Designing a minibinder against FabZ

A tryptophan sits on a strand of FabZ, offering a broad aromatic face amid small residues, hydrophobic side chains and positive charges. FabZ is the bacterial 3-hydroxyacyl-[acyl-carrier-protein] dehydratase, an enzyme of fatty acid synthesis, and our starting point against it is a helical minibinder of 77 residues. All structures and outcomes here are computed, and none has been measured.

Target sequence: MVKIEEILECLPHRYPMLLVDRILEMDEVNMKCRGLKNVTINEPFFQGHYPGHPIMPGVLIIESMAQVGAALLLKSPTMSGRIPLIGAIDNVKFKRPVVPGDQLITDCEILWVRAGIGKMRSAATVDGDLAASMEMTFKLLDKGR

Starting binder: SELEDAADRAAEKMYAYPDTEKELLELAKDVDEVERLVIEEFENGEISAEIARDMLRLVKGAKIAIKARLEEVRANQ

Backbone model:
Amino acid sequence: MVKIEEILECLPHRYPMLLVDRILEMDEVNMKCRGLKNVTINEPFFQGHYPGHPIMPGVLIIESMAQVGAALLLKSPTMSGRIPLIGAIDNVKFKRPVVPGDQLITDCEILWVRAGIGKMRSAATVDGDLAASMEMTFKLLDKGR
Amino acid sequence: SELEDAADRAAEKMYAYPDTEKELLELAKDVDEVERLVIEEFENGEISAEIARDMLRLVKGAKIAIKARLEEVRANQ
């Protein structure tokens, strides 16, 4: 298990854009991981999305899923602290809303990495029900940017 | 690697959102170099067809964005 202190060491994201609380499982041999985001009533995006009807924005679900995959990649000391930039997102599906009180569980697989570019596939669930799935191509960029 | 160096230069320039013809042409050169190196690595068996296809898709998108931006810059001045 990777806890928040270690996540803060490897991911550059901070409040209010850090959207992963723990990495529950990490398999560096098969390049797979499982992450957790506790979605609370206190999330800042619920103020505007939507007043009186809190629903986690689909784009932030995608961002949370991407951060889980990034945590696997950036845990390496030679790569930690780099900025993961989204290059393309494909096959996006949303199957249920994510609301306050939900635990968003993301399973991510890194399909390949070459030259700081890579592709991942991920699926996020709440209570075992699929909430979102997607494929993403990304580029890791040095912080000096 | 040579490919990683070219990809880093292209990504940094793309992220900087260049707004002069000179900068955009320099970015285009880096993107062309990425394309050349991806093809070379595929032909040498260093990356799979799937990986090459994914990378060349990103290259195509970058070329389209650069072309559109060049047209805007040239039209403005």

The binder's first helix lies against target residues A115, K139, L141 and L85. Its second helix and the following loop reach R114, and its third helix covers the tryptophan, W112, along with I117, G87 and T137. Below, residues numbered under 60 are the binder's and those over 80 are the target's.

Each candidate is made from the incumbent, the best design so far, and compared with it.

1. The first candidate changes E to W at position 4 and Y to Q at position 15. E4 forms a salt bridge with the target's R82 and touches A115, while Y15 rests on L85. What's the likely effect? Prediction: a large loss in binding. The model cannot place this binder with confidence. A bulky ring near A115 or the missing ring beside L85 could be responsible.

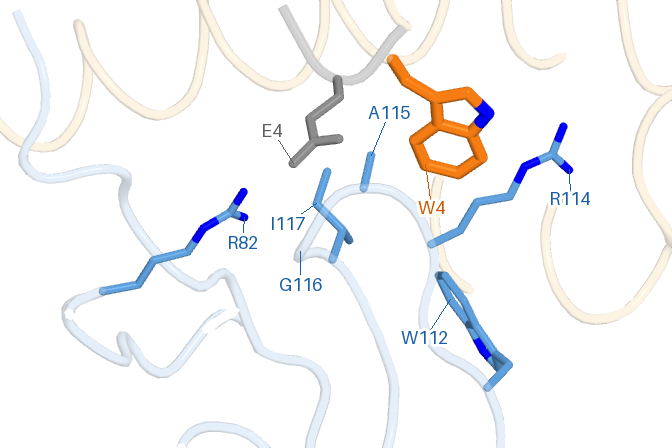
E to W at position 4 near R82 and A115, with the old side chain gray, the new one orange and target residues blue. In every panel, a dashed line is a polar contact in that particular model; the text follows the consensus of the predictions, so the two can differ.

2. Next come E to F at position 4, Y to F at 15, E to Q at 46 and I to E at 51. E4 and Y15 sit as before, E46 pairs with R114, and I51 lies on W112. Is this variant predicted to strengthen or weaken binding? Prediction: weaken it greatly, leaving no reliable pose. A carboxylate against the tryptophan is one plausible cost among several.

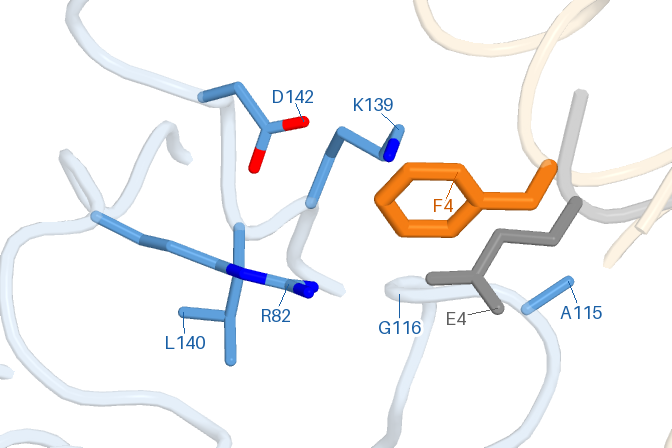
E to F at position 4, with R82, A115 and K139.

3. This candidate has S to D at position 1, E to N at 12, D to G at 54 and L to I at 58. S1 has no steady partner, E12 touches L141, D54 hydrogen-bonds to W112 and pairs with K119, and L58 covers G87 and T137. Do these mutations hurt predicted binding? Prediction: no, they help, and all four enter the incumbent. D1 forms a salt bridge with R114, which L3 now touches too. N12 meets R145, G54 only grazes W112 and T137, and I58 keeps the leucine's partners. The added attraction to R114 may contribute, but no mutation is tested alone.

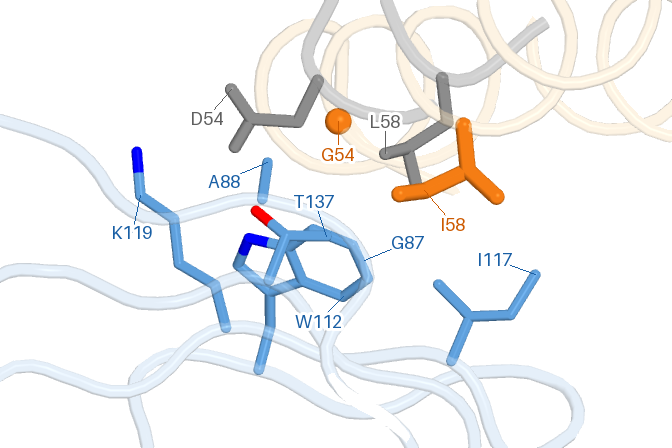
L to I at position 58 and D to G at 54, with G87, W112, K119 and T137.

4. Here the only mutation is N to M at position 12, where the asparagine touches R145. Could it cost the binder some of its modelled grip? Prediction: no, the grip stays about as before, and N12 is kept. M12 lies against L141 and K143, while the binder's E4, D5 and D8 engage R145. These extra contacts at the end of the target chain apparently add little.

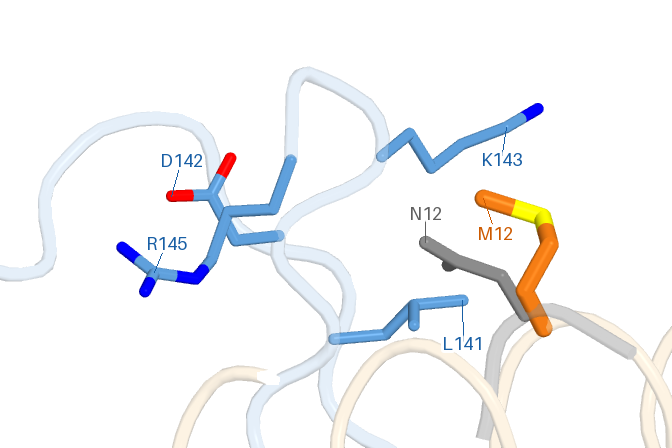
N to M at position 12, with L141, K143 and R145.

5. Now take I to V at position 47, in the loop against R114, and I to F at 51, on W112. Do they push the predicted affinity up or down? Prediction: far down, with no dependable pose. Valine shortens one hydrophobic contact and phenylalanine enlarges the other, so a gap, crowding or both may spoil the fit.

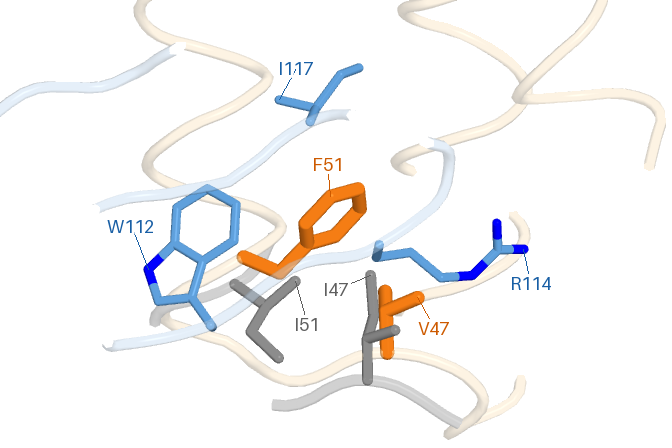
I to F at position 51 and I to V at 47, with W112, R114 and I117.

6. On the third helix, E50 touches W112 in the incumbent. What does E to H at position 50 do to computed binding? Prediction: nothing notable, so the incumbent stands. H50 just brushes W112, and R145 trades its contact with N12 for salt bridges to D5 and D8. Position 50 seems peripheral.

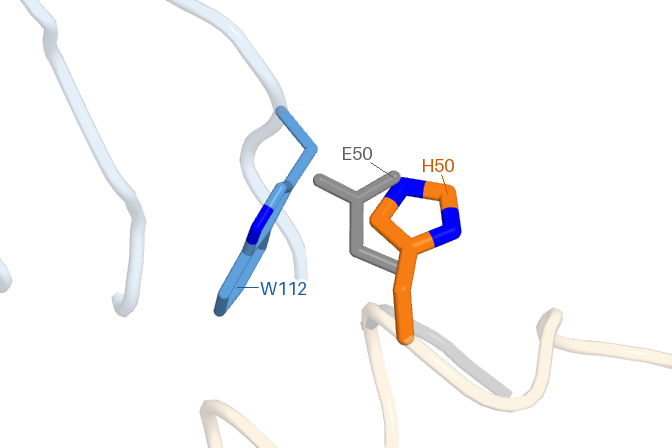
E to H at position 50, beside W112.

7. This candidate pairs L to D at position 3 with I to M at 58. L3 nestles against R114 and A115, and I58 against G87 and T137. What's the likely effect? Prediction: a large loss in binding, and no trustworthy placement. Aspartate might seem to suit an arginine neighbour, but it gives up leucine's hydrophobic surface. The longer methionine could also be at fault.

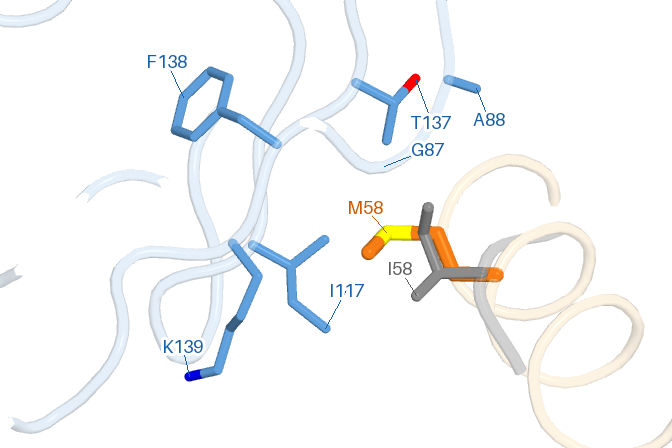
I to M at position 58, overlaid on the incumbent's pose, with G87, I117 and T137.

8. The mutations are L to F at position 3, A to R at 11, N to H at 12 and I to R at 51. The old residues touch R114 and A115, K139, R145 and W112, respectively. Is binding predicted to strengthen or weaken? Prediction: weaken sharply, with the pose left uncertain. The new arginines probably meet repulsion near K139 and R114, though added bulk may matter too.

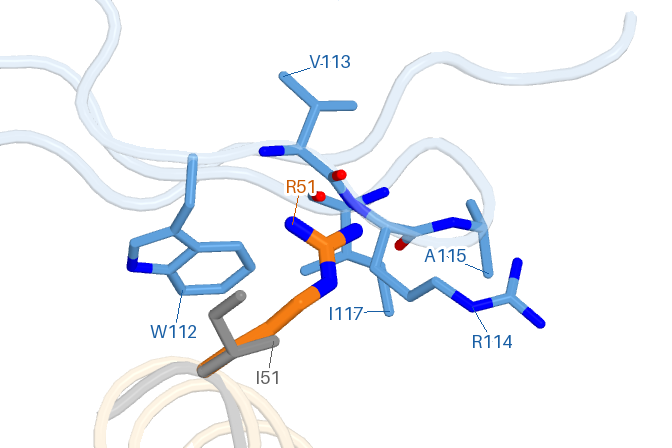
I to R at position 51, overlaid on the incumbent's pose, with W112, R114 and I117.

9. Consider D to E at position 8 with I to M at 58. D8 bridges to R82 and K139 while lying against the like-charged D142, and I58 covers G87 and T137. Does this pair hurt predicted binding? Prediction: yes, it does. E8 loses its salt bridges but stays near D142. M58 keeps its partners and reaches K139, which A11 no longer touches. Aspartate's shorter reach may suit this cluster better, although methionine could share the blame.

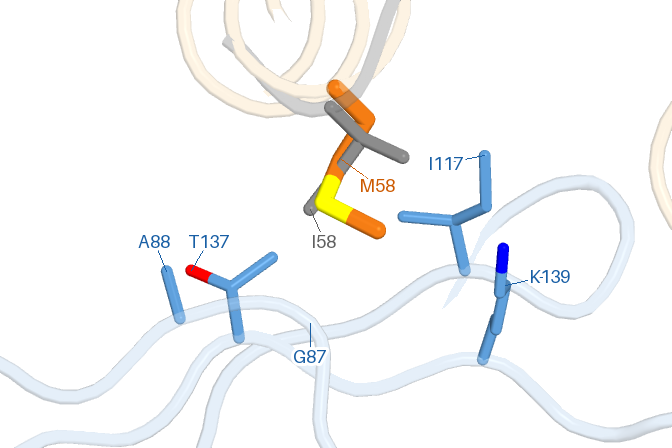
I to M at position 58, with G87, T137 and K139.

10. V38, on the second helix, makes no steady contact with the target. Could V to I at position 38 cost some modelled grip? Prediction: no, the grip tightens, and I38 joins the incumbent. It makes no steady contact either. D5 and D8 gain salt bridges to R145, but those brought no benefit in candidates 4 and 6. The contacts leave this gain unexplained, and better packing within the binder is only a guess.

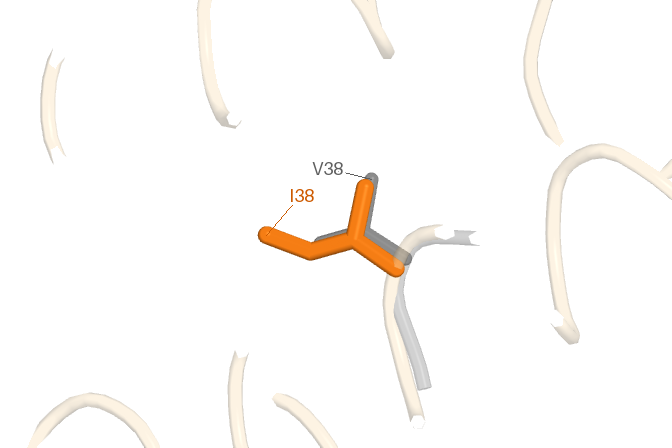
V to I at position 38, with no target residue close enough to draw.

11. Next are E to K at position 4 and Y to F at 15. E4 pairs with R82 and touches A115, and Y15 now lies on both L85 and L141. Does predicted affinity go up or down? Prediction: steeply down, without a credible pose. Lysine beside R82 suggests charge repulsion, but the loss of the tyrosine hydroxyl cannot be ruled out.

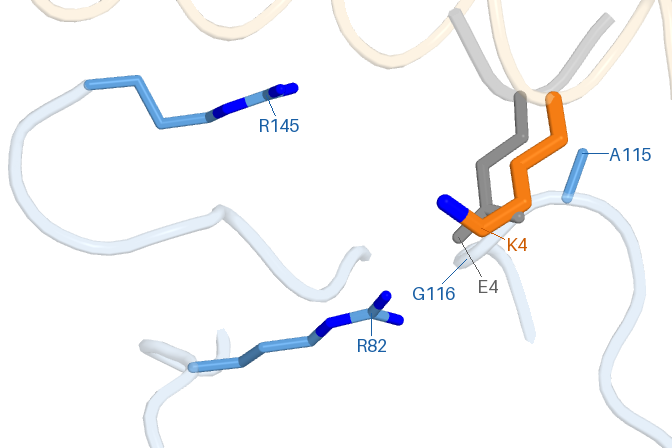
E to K at position 4, with R82, A115 and R145.

12. M55 sits among W112, R114 and I117. What does M to I at position 55 do to computed binding? Prediction: it weakens binding. I55 has the same partners, while E50 settles onto W112 and D5 and D8 let go of R145. Both side chains are hydrophobic, so shape is the likely difference: flexible methionine may fit where branched isoleucine sits awkwardly.

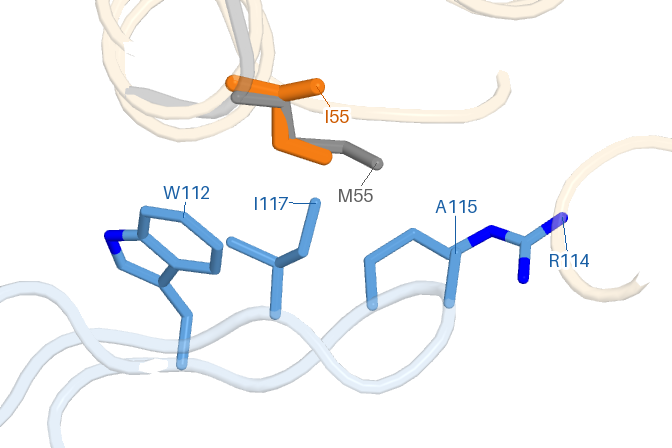
M to I at position 55, with W112, R114 and I117.

13. This candidate combines E to M at position 41, where the glutamate pairs with R114, and I to M at 58, over G87 and T137. What's the likely effect? Prediction: a large loss in binding, with no settled pose. Candidate 9 kept a pose with M58, which casts suspicion on the missing salt bridge without isolating it.

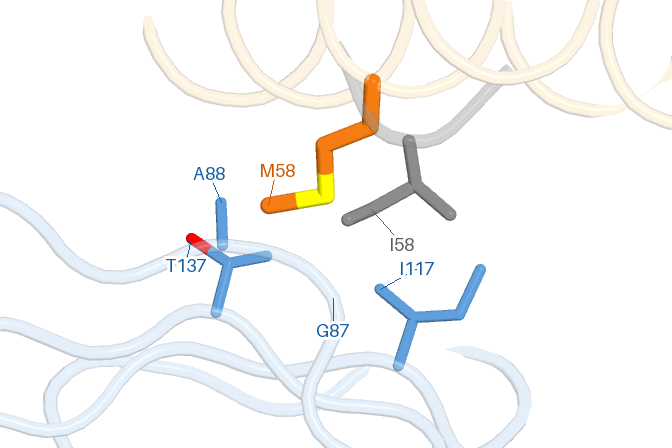
I to M at position 58, overlaid on the incumbent's pose, with G87, A88 and T137.

14. Here we have E to L at position 4, R to Y at 9, E to P at 50 and R to M at 57. E4 contacts R82 and A115, R9 has no steady partner, E50 skims W112, and R57 touches A88 and pairs with D90. Is binding predicted to strengthen or weaken? Prediction: weaken severely, and the model finds no convincing arrangement. Proline may distort the third helix, and neither leucine nor methionine can form a salt bridge.

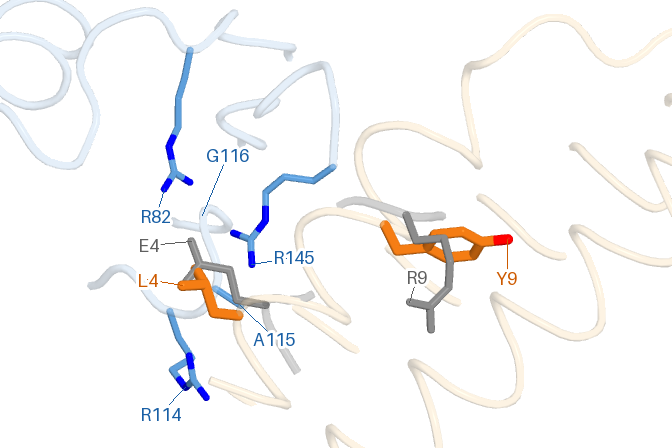
E to L at position 4 and R to Y at 9, overlaid on the incumbent's pose, with R82, A115 and R145.

15. G54 makes only glancing contact with W112 and T137. Does G to K at position 54 hurt predicted binding? Prediction: yes, badly, and the pose becomes unreliable. The starting aspartate paired with K119 from here, so lysine probably meets both a like charge and limited room.

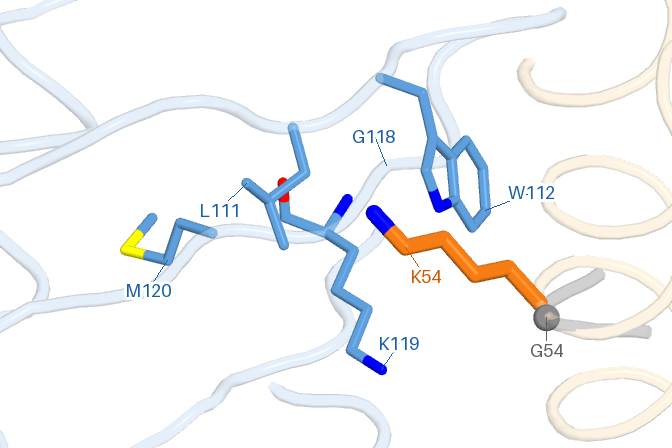
G to K at position 54, overlaid on the incumbent's pose, with W112, G118 and K119.

16. The mutations are D to N at position 8, K to R at 13, G to D at 54 and R to Q at 57. D8 currently bridges to K139 and R145, K13 has no steady partner, G54 grazes W112 and T137, and R57 contacts A88 and D90. Could they cost some modelled grip? Prediction: yes, the grip loosens. N8 hydrogen-bonds to the backbone of D142, and D54 regains its bonds to W112 and K119. Neither R13 nor Q57 engages the target, while M55 slips off R114 and I58 off G87. The lost salt bridges and packing may outweigh the gains.

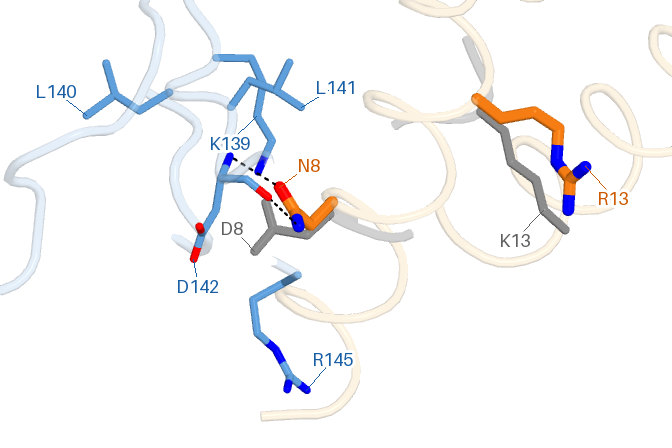
D to N at position 8 and K to R at 13, with K139, D142 and R145.

17. Now take R to Q at position 9, A to Q at 11, E to F at 50 and M to H at 55. R9 has no steady contact, A11 touches K139, E50 skims W112, and M55 lies among W112, R114 and I117. Does predicted affinity rise or fall? Prediction: it falls a long way, and no pose is convincing. A polar ring at 55, where even isoleucine fared worse, is a reasonable suspect, as is extra bulk at 11.

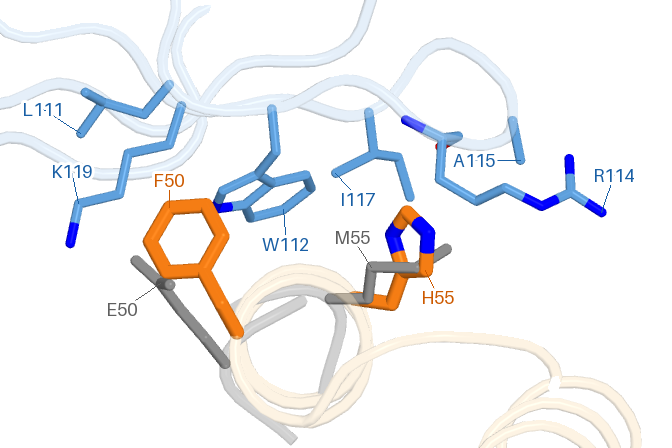
M to H at position 55 and E to F at 50, overlaid on the incumbent's pose, with W112, R114 and I117.

18. Y15 spans the target's L85 and L141. What does Y to N at position 15 do to computed binding? Prediction: it weakens binding. N15 touches L141 but loses L85. Meanwhile D5 and D8 release R145, and D8 meets D142. A short polar side chain probably cannot cover the leucines as the ring does.

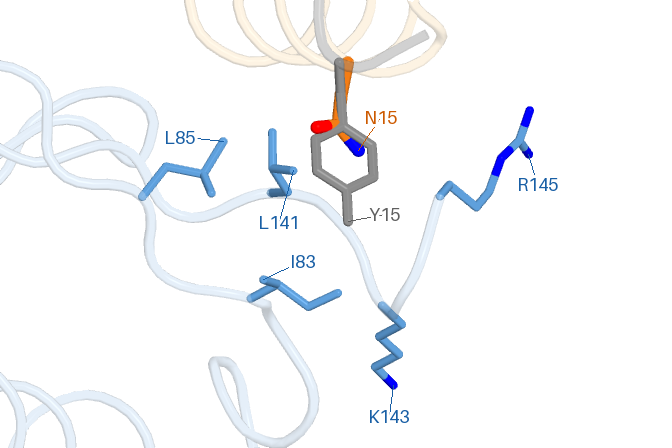
Y to N at position 15, with L85, L141 and K143.

19. This candidate has E to M at position 4 and I to L at 58. E4 contacts R82 and A115, and I58 covers G87 and T137. What's the likely effect? Prediction: a gain in binding, and both mutations enter the incumbent. M4 stays on A115 without the salt bridge, so a negative charge is not essential there. L58, the original residue, keeps the same partners, and D8 loses its bridge to R145. Methionine may suit the small nonpolar A115, or leucine may fit its helix better, but their contributions cannot be separated.

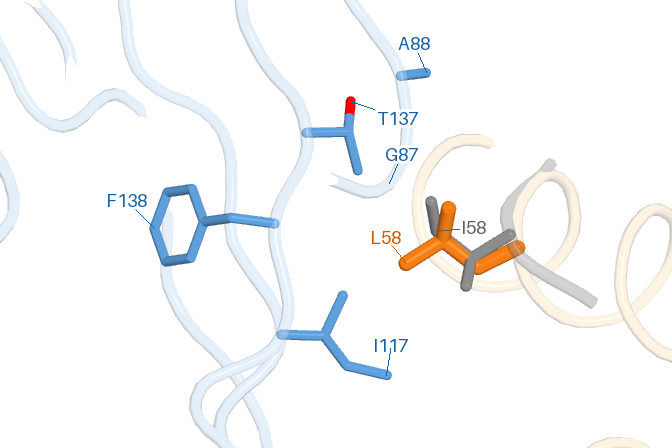
I to L at position 58, with G87, I117 and T137.

Candidate 19 is the best design overall, with a confidently modelled interface and far better predicted binding than the start. It carries S to D at position 1, E to M at 4, E to N at 12, V to I at 38 and D to G at 54.

Final binder: DELMDAADRAANKMYAYPDTEKELLELAKDVDEVERLIIEEFENGEISAEIARGMLRLVKGAKIAIKARLEEVRANQ

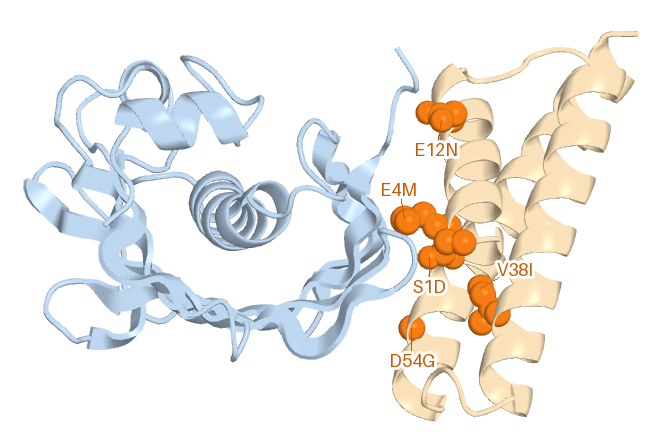
The final complex, with the target pale blue, the binder pale orange and side chains that differ from the start as orange spheres.

So what does FabZ want? The predictions favor hydrophobic side chains of the right shape along its strands: the binder's I51 on W112, M55 among W112, R114 and I117, L58 over G87 and T137, and Y15 across L85 and L141. L3 and M4 cover A115, I47 leans on R114, and a small A11 sits against K139. Around this packing they favor complementary charges, with D1 and E41 at R114, D8 at R82 and K139, and R57 at D90. They also favor isoleucine at 38, away from the interface.

The clearest things to avoid, each predicted to weaken binding on its own, are lysine at 54, isoleucine at 55 and asparagine at 15. Mutations tested only in groups give weaker warnings against positive charge at 4, 11 or 51, aromatic rings at 4, methionine at 58, and giving up the charges at 8, 41 or 57. Extra contacts with the target's R145 bring no consistent predicted benefit.